Student: A phenylalanine on a strand, flanked by isoleucines and charged residues, marks this site on TsaE, the tRNA threonylcarbamoyladenosine biosynthesis protein from an unclassified Candidatus Arthromitus.

The target sequence is: MKDILKINNINETINIGKLIGKNLNKSITIALDGDIGCGKTQLTKGIALGLNIKDNITSPTFNLINEYYDGTLPLYHFDVYRLNSIDELFLIGFDDYIKSDGVRIIEWASNVKEALPLDTNFINIFKLPSNNNERIIEFNFNNEYEDILTKILNDFKKEI

The starting minibinder, 70 residues long, is: LTLKDLIYYYLIKAYLQNPNGSEQKIINMAKAEMEDDDDVDEEDVEEFKSSKTSKLKKFLKEVIDFYSNQ

Modelled complex:
């Protein structure tokens, strides 16, 4: 399922993330891509809020992964922007995280496309040249998650 | 989503897929991708396809300038 949303400000990025987290009830892998400053970490903060995670979310740009266990599902937050080789990813046990229950969010996932599971869902965030606050968020979700995505998008549209 | 938002979105995608392509090639790719998208209204597709080339090149120049400075 492919769909797109207009985002007018950072609060809307956090809100769509919150709706995602609230509706997740099973394990998922989300590849999250977009240019620097597009809102990837803010979307992840929203998802964590929707999962009822209390900890502050920061991007693990230097340590590759942060883990959060205090919500409704475990959250595994990866940032592979600085990855030097795919071997570094496997040394931290990426295969084990893929097999674990929980939500996996991988920032800069295009850097490790060959390591992504086949059931990976994609979110891309595009900055718009016309306005510094505006974004388009593109969703490419597997058939297994289409009902969840449809509910999330409908609920978001009702709020705006 | 306005038509302008959709035009930017498809121009951005086309540019990122072929950053060294001519402006006309990138515009033609963006039009083809919007036309193939079943979720886009036919009215918006027709408005994009009928837009003046000079207007679309102006939008594309904004996209190129924005993304090449990243």
């Amino acid at each position: 399922m492919k769909d797109i949303l207009k985002i007018n400000n950072i609060n809307e990025t956090i809100n769509i993330g919150k709706l995602i987290g609230k509706n997740l009830n099973k394990s998922i892998t989300i590849a999250l891509d977009g240019d620097i400053g597009c809102g990837k970490t803010q979307l992840t903060k929203g998802i964590a809020l929707g999962l009822n995670i209390k900890d502050n979310i920061t991007s693990p740009t230097f340590n590759l992964i942060n883990e959060y266990y205090d919500g409704t599902l475990p959250l595994y937050h990866f940032d592979v922007y600085r990855l030097n080789s795919i071997d570094e990813l496997f040394l931290i046990g990426f295969d084990d995280y893929i097999k674990s229950d929980g939500v996996r969010i991988i920032e800069w996932a295009s850097n490790v496309k060959e390591a992504l599971p086949l059931d990976t869902n994609f979110i891309n965030i595009f900055k718009l040249p016309s306005n510094n606050n505006e974004r388009i968020i593109e969703f490419n979700f597997n058939n297994e998650y289409e009902d969840i995505l449809t509910k999330i998008l409908n609920d978001f549209k009702k709020e705006i | 989503l306005t038509l302008k938002d959709l035009i930017y979105y498809y121009l951005i995608k086309a540019y990122l897929q072929n950053p060294n392509g001519s402006e006309q090639k990138i515009i033609n790719m963006a039009k083809a991708e919007m036309e193939d998208d079943d979720d886009v209204d036919e009215e918006d597709v027709e408005e994009f396809k009928s837009s003046k080339t000079s207007k679309l090149k102006k939008f594309l120049k904004e996209v190129i300038d924005f993304y090449s400075n990243q």

How do they meet?

Tutor: All the structures and outcomes we discuss are computed predictions, and none is a measurement. That phenylalanine is target Phe126, and the binder's first helix meets it with Tyr9, Ile12 and Lys13. The binder's fourth helix and tail lie near target Lys127 and Pro129. Each candidate makes substitutions in the working design, the best binder so far.

Student: What does Ile12→Asn do?

Tutor: It is far inferior by the score. Ile12 rests against target Phe126, whereas the asparagine variant cannot be placed reliably on the target. A polar amide is probably a poor partner for that ring.

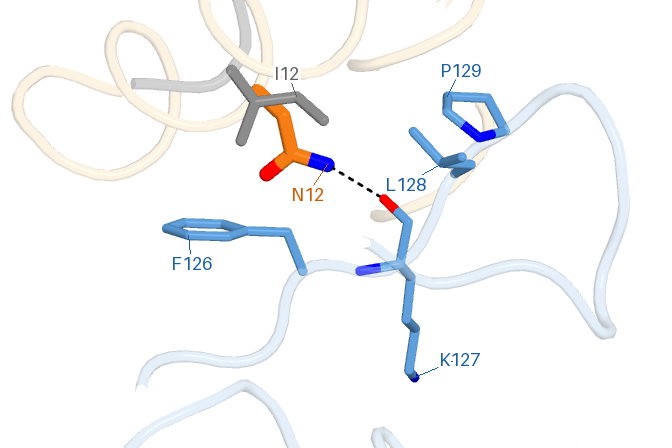
Ile12→Asn is shown with the old side chain gray, the new one orange, and target Phe126, Lys127, Leu128 and Pro129 blue. In every panel, a dashed line is a polar contact in that particular model; only those that persist from model to model count as bonds in the text.

Student: And Leu1→Met, in the opening loop?

Tutor: This candidate is superior by the score and becomes the working design. Leucine touches target Ile4, Lys6 and Ile136; methionine here trades Ile136 for Leu5. Its longer, flexible chain may follow the strand better.

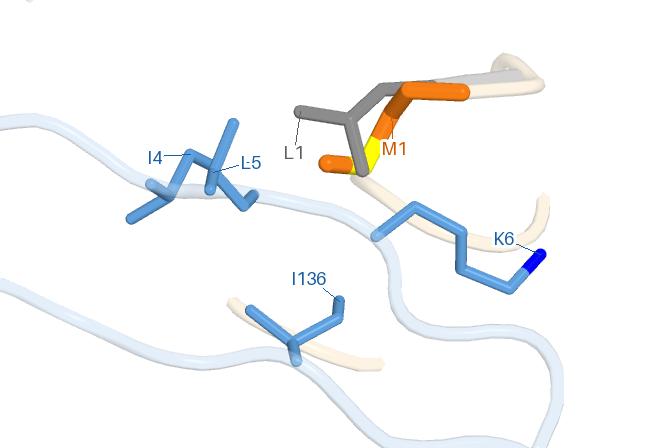
Leu1→Met appears beside target Ile4, Leu5, Lys6 and Ile136.

Student: What about Asn28→Asp, Glu33→Lys and Glu42→Tyr?

Tutor: The score is about level, so they are not kept. These positions in the second and third helices have no stable target contact before or after. Binder Asp37 loses a salt bridge to target Lys2, with no evident net cost.

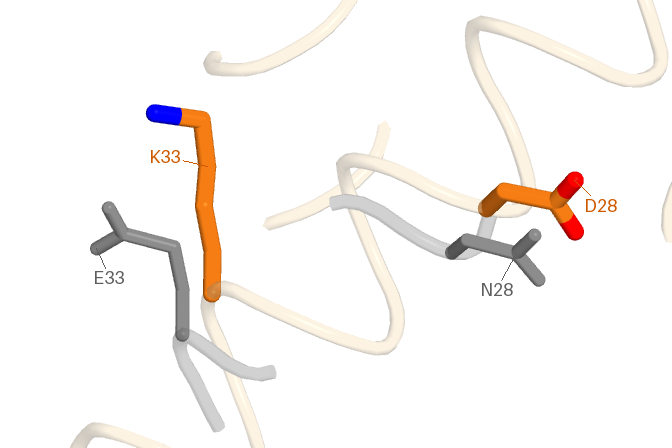
Glu33→Lys and Asn28→Asp are shown with no target residue near enough to draw.

Student: How does Ile12→Gly fare with Tyr67→Phe?

Tutor: By the score it is far inferior, and no dependable pose emerges. Glycine removes the side chain covering target Phe126, and phenylalanine lacks the hydroxyl that presumably makes Tyr67's hydrogen bond to the target's Lys127 backbone. Either loss could be responsible.

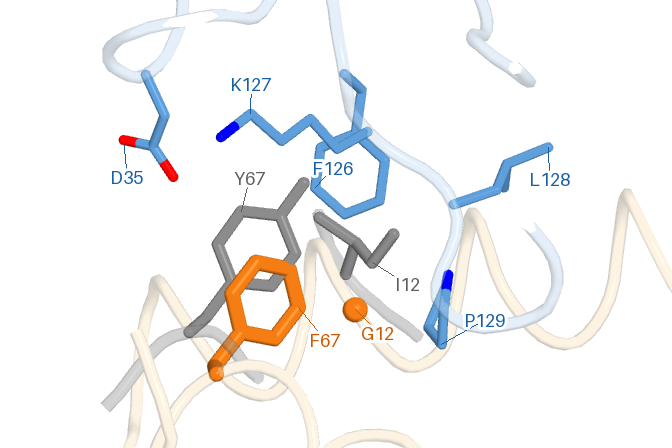
Ile12→Gly and Tyr67→Phe appear with target Asp35, Phe126 and Lys127.

Student: In the fourth helix, what comes of Glu62→Asn and Phe66→Val?

Tutor: The pair is far superior by the score, and both are carried forward. Glu62 only grazes target Pro129, while Asn62 settles against it. Val66 keeps phenylalanine's contacts with target Lys127 and Pro129, though binder Tyr8 leaves target Ser130. Smaller side chains may fit this loop better, but neither substitution can be credited alone.

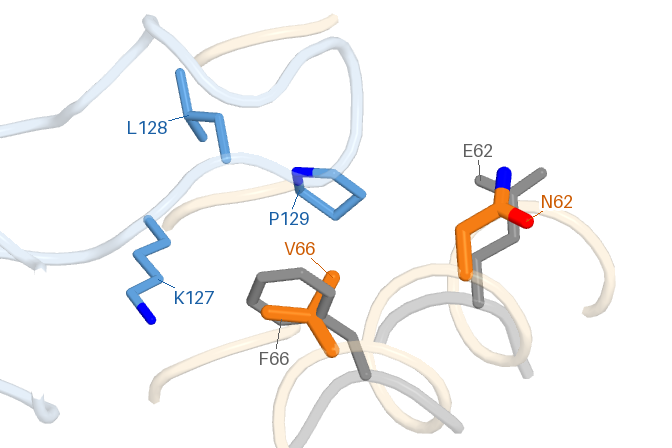
Glu62→Asn and Phe66→Val are drawn with target Lys127, Leu128 and Pro129.

Student: And Glu47→Lys?

Tutor: It scores about the same and is left behind. Neither side chain at this third-helix position engages the target steadily, which probably explains why reversing the charge matters little.

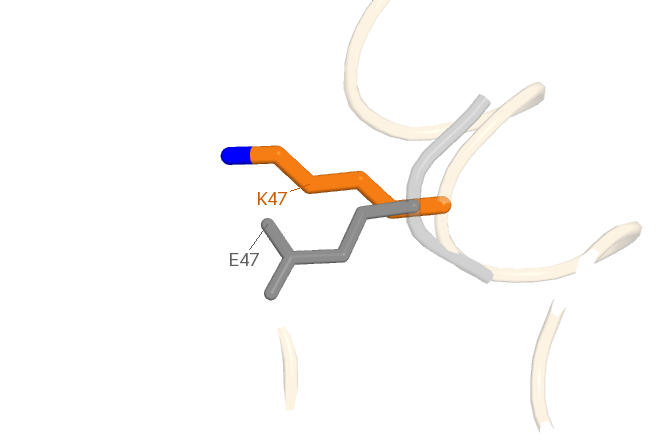
Glu47→Lys is shown with no target residue in drawing range.

Student: What happens with Asp5→Asn, in the first helix?

Tutor: The result is inferior by the score. Asp5 forms a salt bridge with target Lys6; asparagine still touches that lysine but lacks the charge. The bridge seems to outweigh any repulsion from nearby target Glu134.

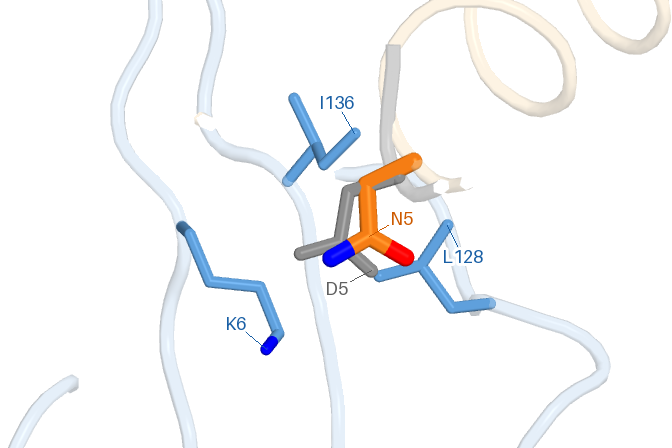
Asp5→Asn appears near target Lys6, Leu128 and Ile136.

Student: Suppose Met1→Arg, Leu16→Val and Asn62→Ser come together?

Tutor: That candidate is far inferior by the score. In the working design, Met1 now touches target Ile4, Leu5, Lys6 and Ile136; arginine retains only Ile4. Shortening Leu16, in the first helix, loses target Phe126. Ser62 still meets target Pro129. Binder Leu6 gains target Ile4, but Val66 loses target Lys127. Thinner nonpolar packing is a plausible cause.

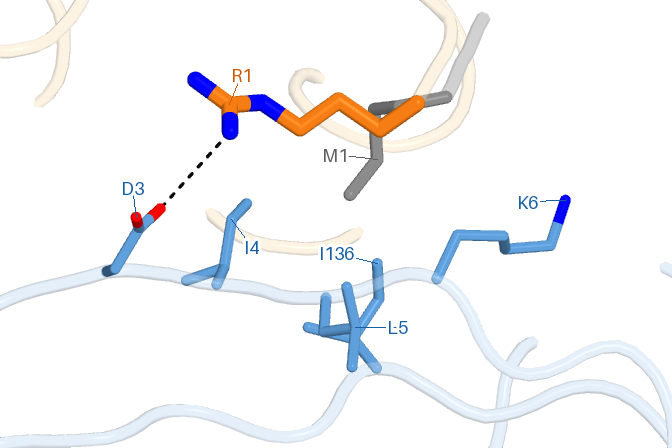
Met1→Arg is drawn with target Ile4, Leu5, Lys6 and Ile136.

Student: What of Lys55→Glu with Lys61→Asp?

Tutor: The score hardly moves, and the working design stays. Both fourth-helix positions lack lasting target contacts with either charge.

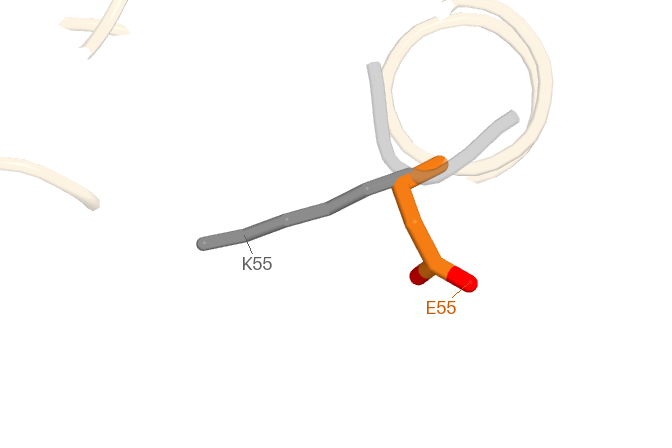
Lys55→Glu appears with no target residue close enough to show.

Student: And Thr53→Pro, in the same helix?

Tutor: It is roughly tied by the score and is not adopted. Proline can disturb a helix, but seems tolerated here, where neither residue holds a target contact.

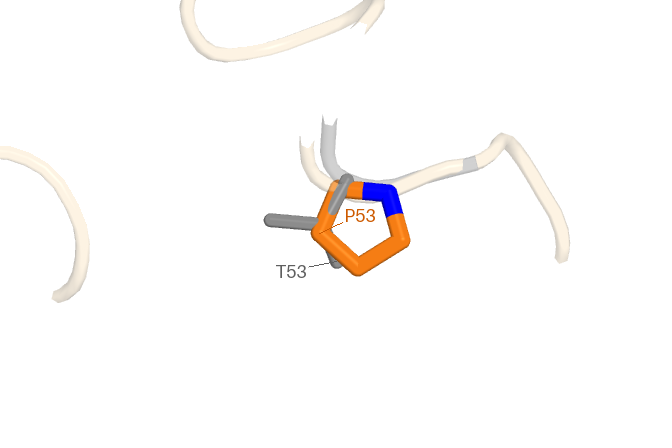
Thr53→Pro is shown with the target too distant to draw.

Student: How about Ile12→Trp and Val66→Gln?

Tutor: Together they are far inferior by the score. Trp12 keeps target Phe126 and adds Asn124, while Gln66 keeps valine's partners and adds a hydrogen bond to the target's Lys127 backbone. Binder Asp5, Tyr8 and Lys13 also gain contacts. However, Tyr67 loses its own bond to that backbone, Tyr9 loses target Phe126, and Met1 loses target Leu5. The larger side chains may displace more useful interactions.

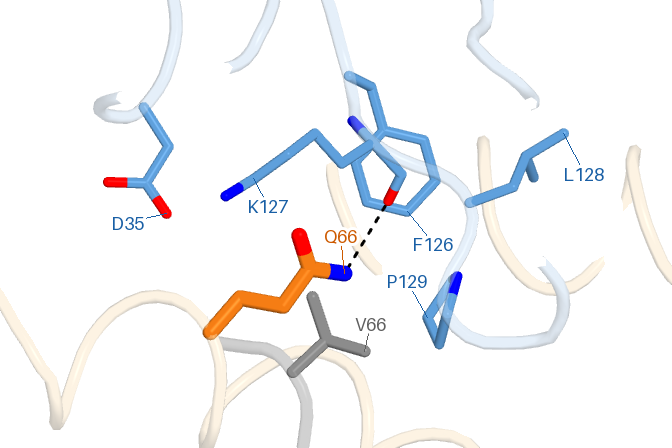
Val66→Gln appears with target Asp35, Phe126, Lys127 and Pro129.

Student: What follows from Glu33→Lys, Thr53→Leu and Ser68→Pro?

Tutor: This set is superior by the score, and all three enter the working design. They lie in the second helix, fourth helix and tail, without stable target contacts before or after. Binder Lys13 regains its packing against target Phe126, but the contacts do not reveal which substitution helps, or how.

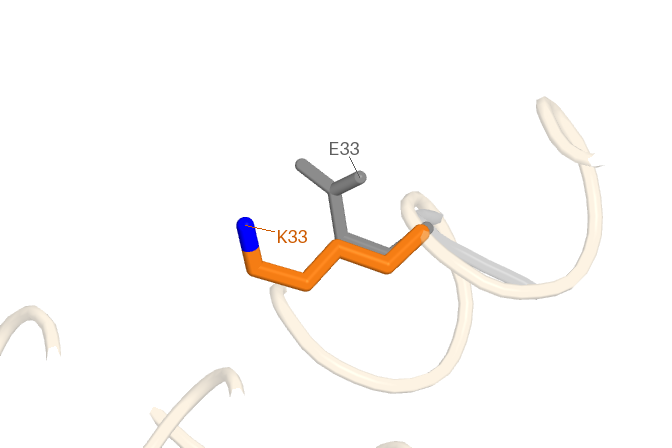
Glu33→Lys is drawn without target residues, none being close enough.

Student: And Asp5→Gly?

Tutor: By the score, it is far inferior. Both the salt bridge and the packing with target Lys6 disappear, leaving a faint touch on target Ile136. Asparagine keeps the packing and costs less, suggesting that charge and contact both matter. Glycine may also loosen the helix.

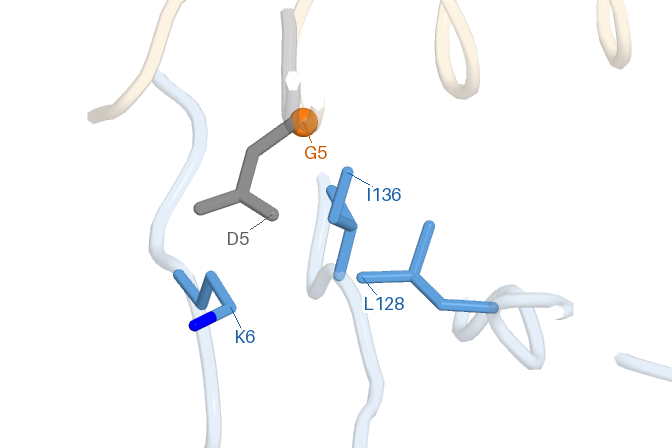
Asp5→Gly is shown beside target Lys6, Leu128 and Ile136.

Student: What do Met1→Ile and Val63→Tyr give?

Tutor: They give a candidate far inferior by the score. Branched isoleucine keeps target Ile4 and Lys6 but misses Leu5 and Ile136. In the fourth helix, Tyr63 leans on target Pro129, which valine only brushes. Binder Val66 loses target Lys127, while Tyr67 packs against that lysine and moves its hydrogen bond to the target's Leu128 backbone. Shorter reach at one end or crowding at the other could be to blame.

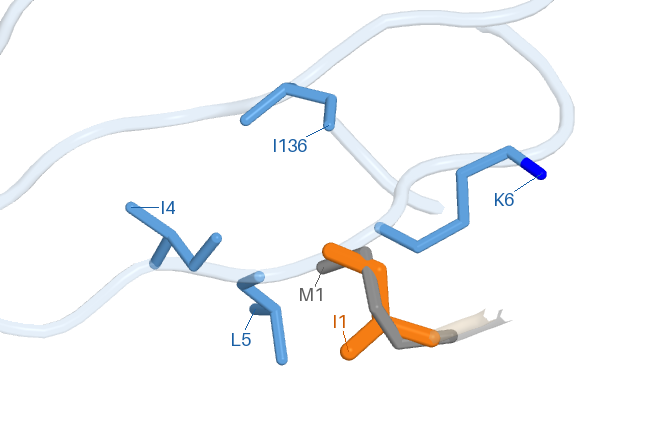
Met1→Ile appears with target Ile4, Leu5, Lys6 and Ile136.

Student: How does Tyr8→Met compare?

Tutor: It is inferior by the score. Both side chains reach target Pro129 from the first helix, so the contacts alone don't explain it. Aromatic rings often stack well on proline, which may favor tyrosine.

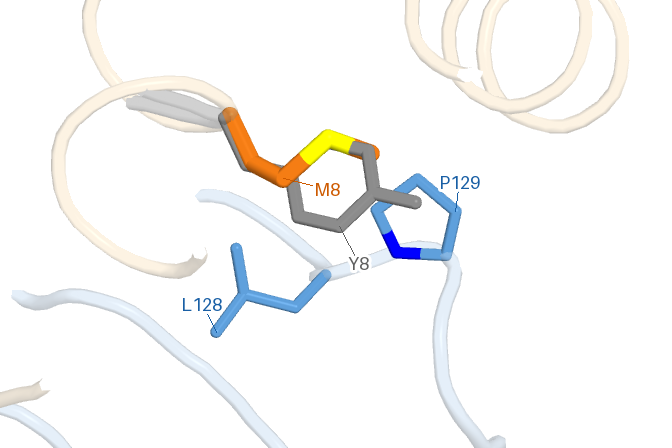
Tyr8→Met is drawn next to target Leu128 and Pro129.

Student: And Lys13→Tyr with Val66→Gln?

Tutor: That pair proves far inferior by the score. Lys13, though near target Lys2, lies against Phe126 and forms a salt bridge with Glu138 on the target; tyrosine merely skims Glu138. Gln66 keeps target Lys127 but loses Pro129. Either set of losses could matter.

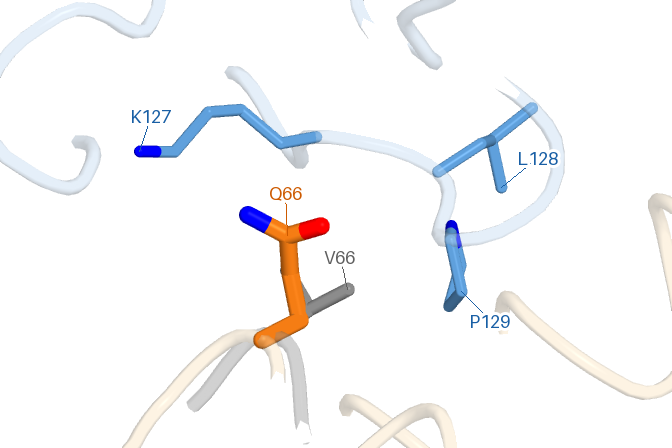
Val66→Gln is shown with target Lys127, Leu128 and Pro129.

Student: What about Asp5→Ser, Ile12→Val and Tyr67→Glu?

Tutor: The combination is far inferior by the score, and its placement is uncertain. Serine cannot form the salt bridge with target Lys6, valine offers target Phe126 less surface, and glutamate would put negative charge where Tyr67 meets target Asp35 and the Lys127 backbone. Any of these might contribute.

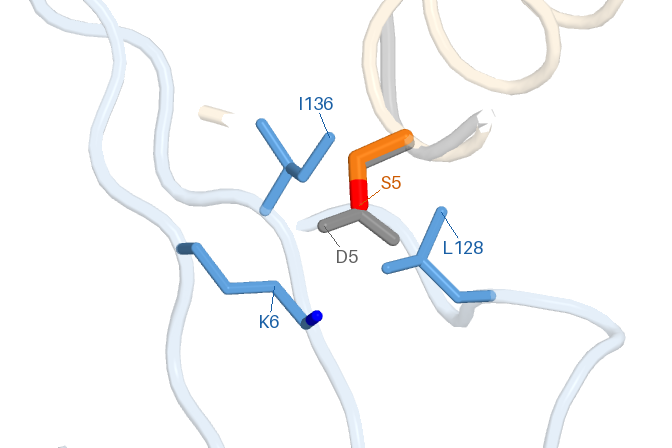
Asp5→Ser is laid onto the earlier design's pose beside target Lys6, Leu128 and Ile136.

Student: And Met1→Leu, Tyr9→Met and Asn62→Phe?

Tutor: These are far inferior by the score. Leu1 gives up target Leu5 and Lys6. Met9 retains target Ile4, Phe126 and Ile136 but lacks tyrosine's hydrogen bond to Glu138. Phe62 still touches target Pro129. Binder Tyr67 gains packing on target Lys127, while Leu16 loses target Phe126. The lost strand contacts may explain the drop.

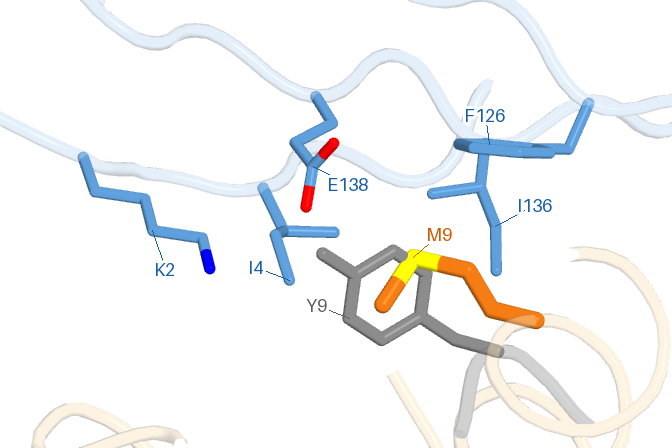
Tyr9→Met appears among target Ile4, Phe126, Ile136 and Glu138.

Student: Which design is best overall?

Tutor: The one carrying Leu1→Met, Glu33→Lys, Thr53→Leu, Glu62→Asn, Phe66→Val and Ser68→Pro. It is far superior to the start by the score, and its interface is predicted with confidence.

Its sequence is: MTLKDLIYYYLIKAYLQNPNGSEQKIINMAKAKMEDDDDVDEEDVEEFKSSKLSKLKKFLKNVIDVYPNQ

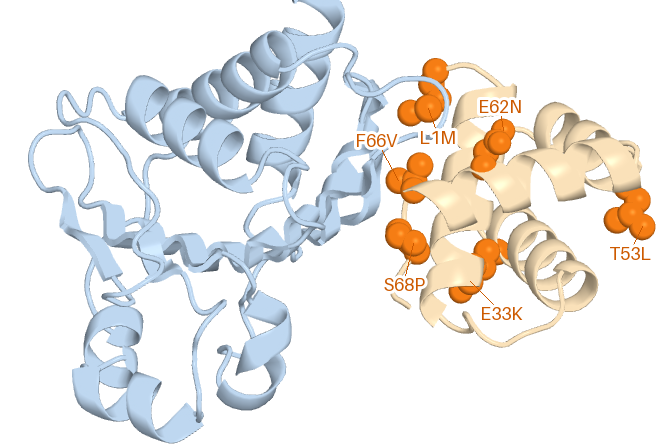
The final complex shows the target pale blue, the binder pale orange, and side chains that differ from the start as orange spheres.

Student: What does this target want from a binder?

Tutor: The predictions favor nonpolar cover for target Phe126, from binder Ile12 alongside Tyr9 and Leu16, and a flexible Met1 along target Ile4 to Lys6. Around that patch they favor matched polar partners: acidic Asp5 for target Lys6, and basic Lys13 plus the Tyr9 hydroxyl for target Glu138. Near target Lys127 and Pro129, they favor aromatic Tyr8, the compact pair Asn62 and Val66, and Tyr67 bonding to the target backbone.

They disfavor a polar amide at binder position 12, removing the charge at 5, and replacing the ring at 8 with methionine. Tryptophan at 12, tyrosine at 63 and glutamine at 66 also look risky, though these appear only in combinations. Charge swaps away from the interface are expected to do little by themselves.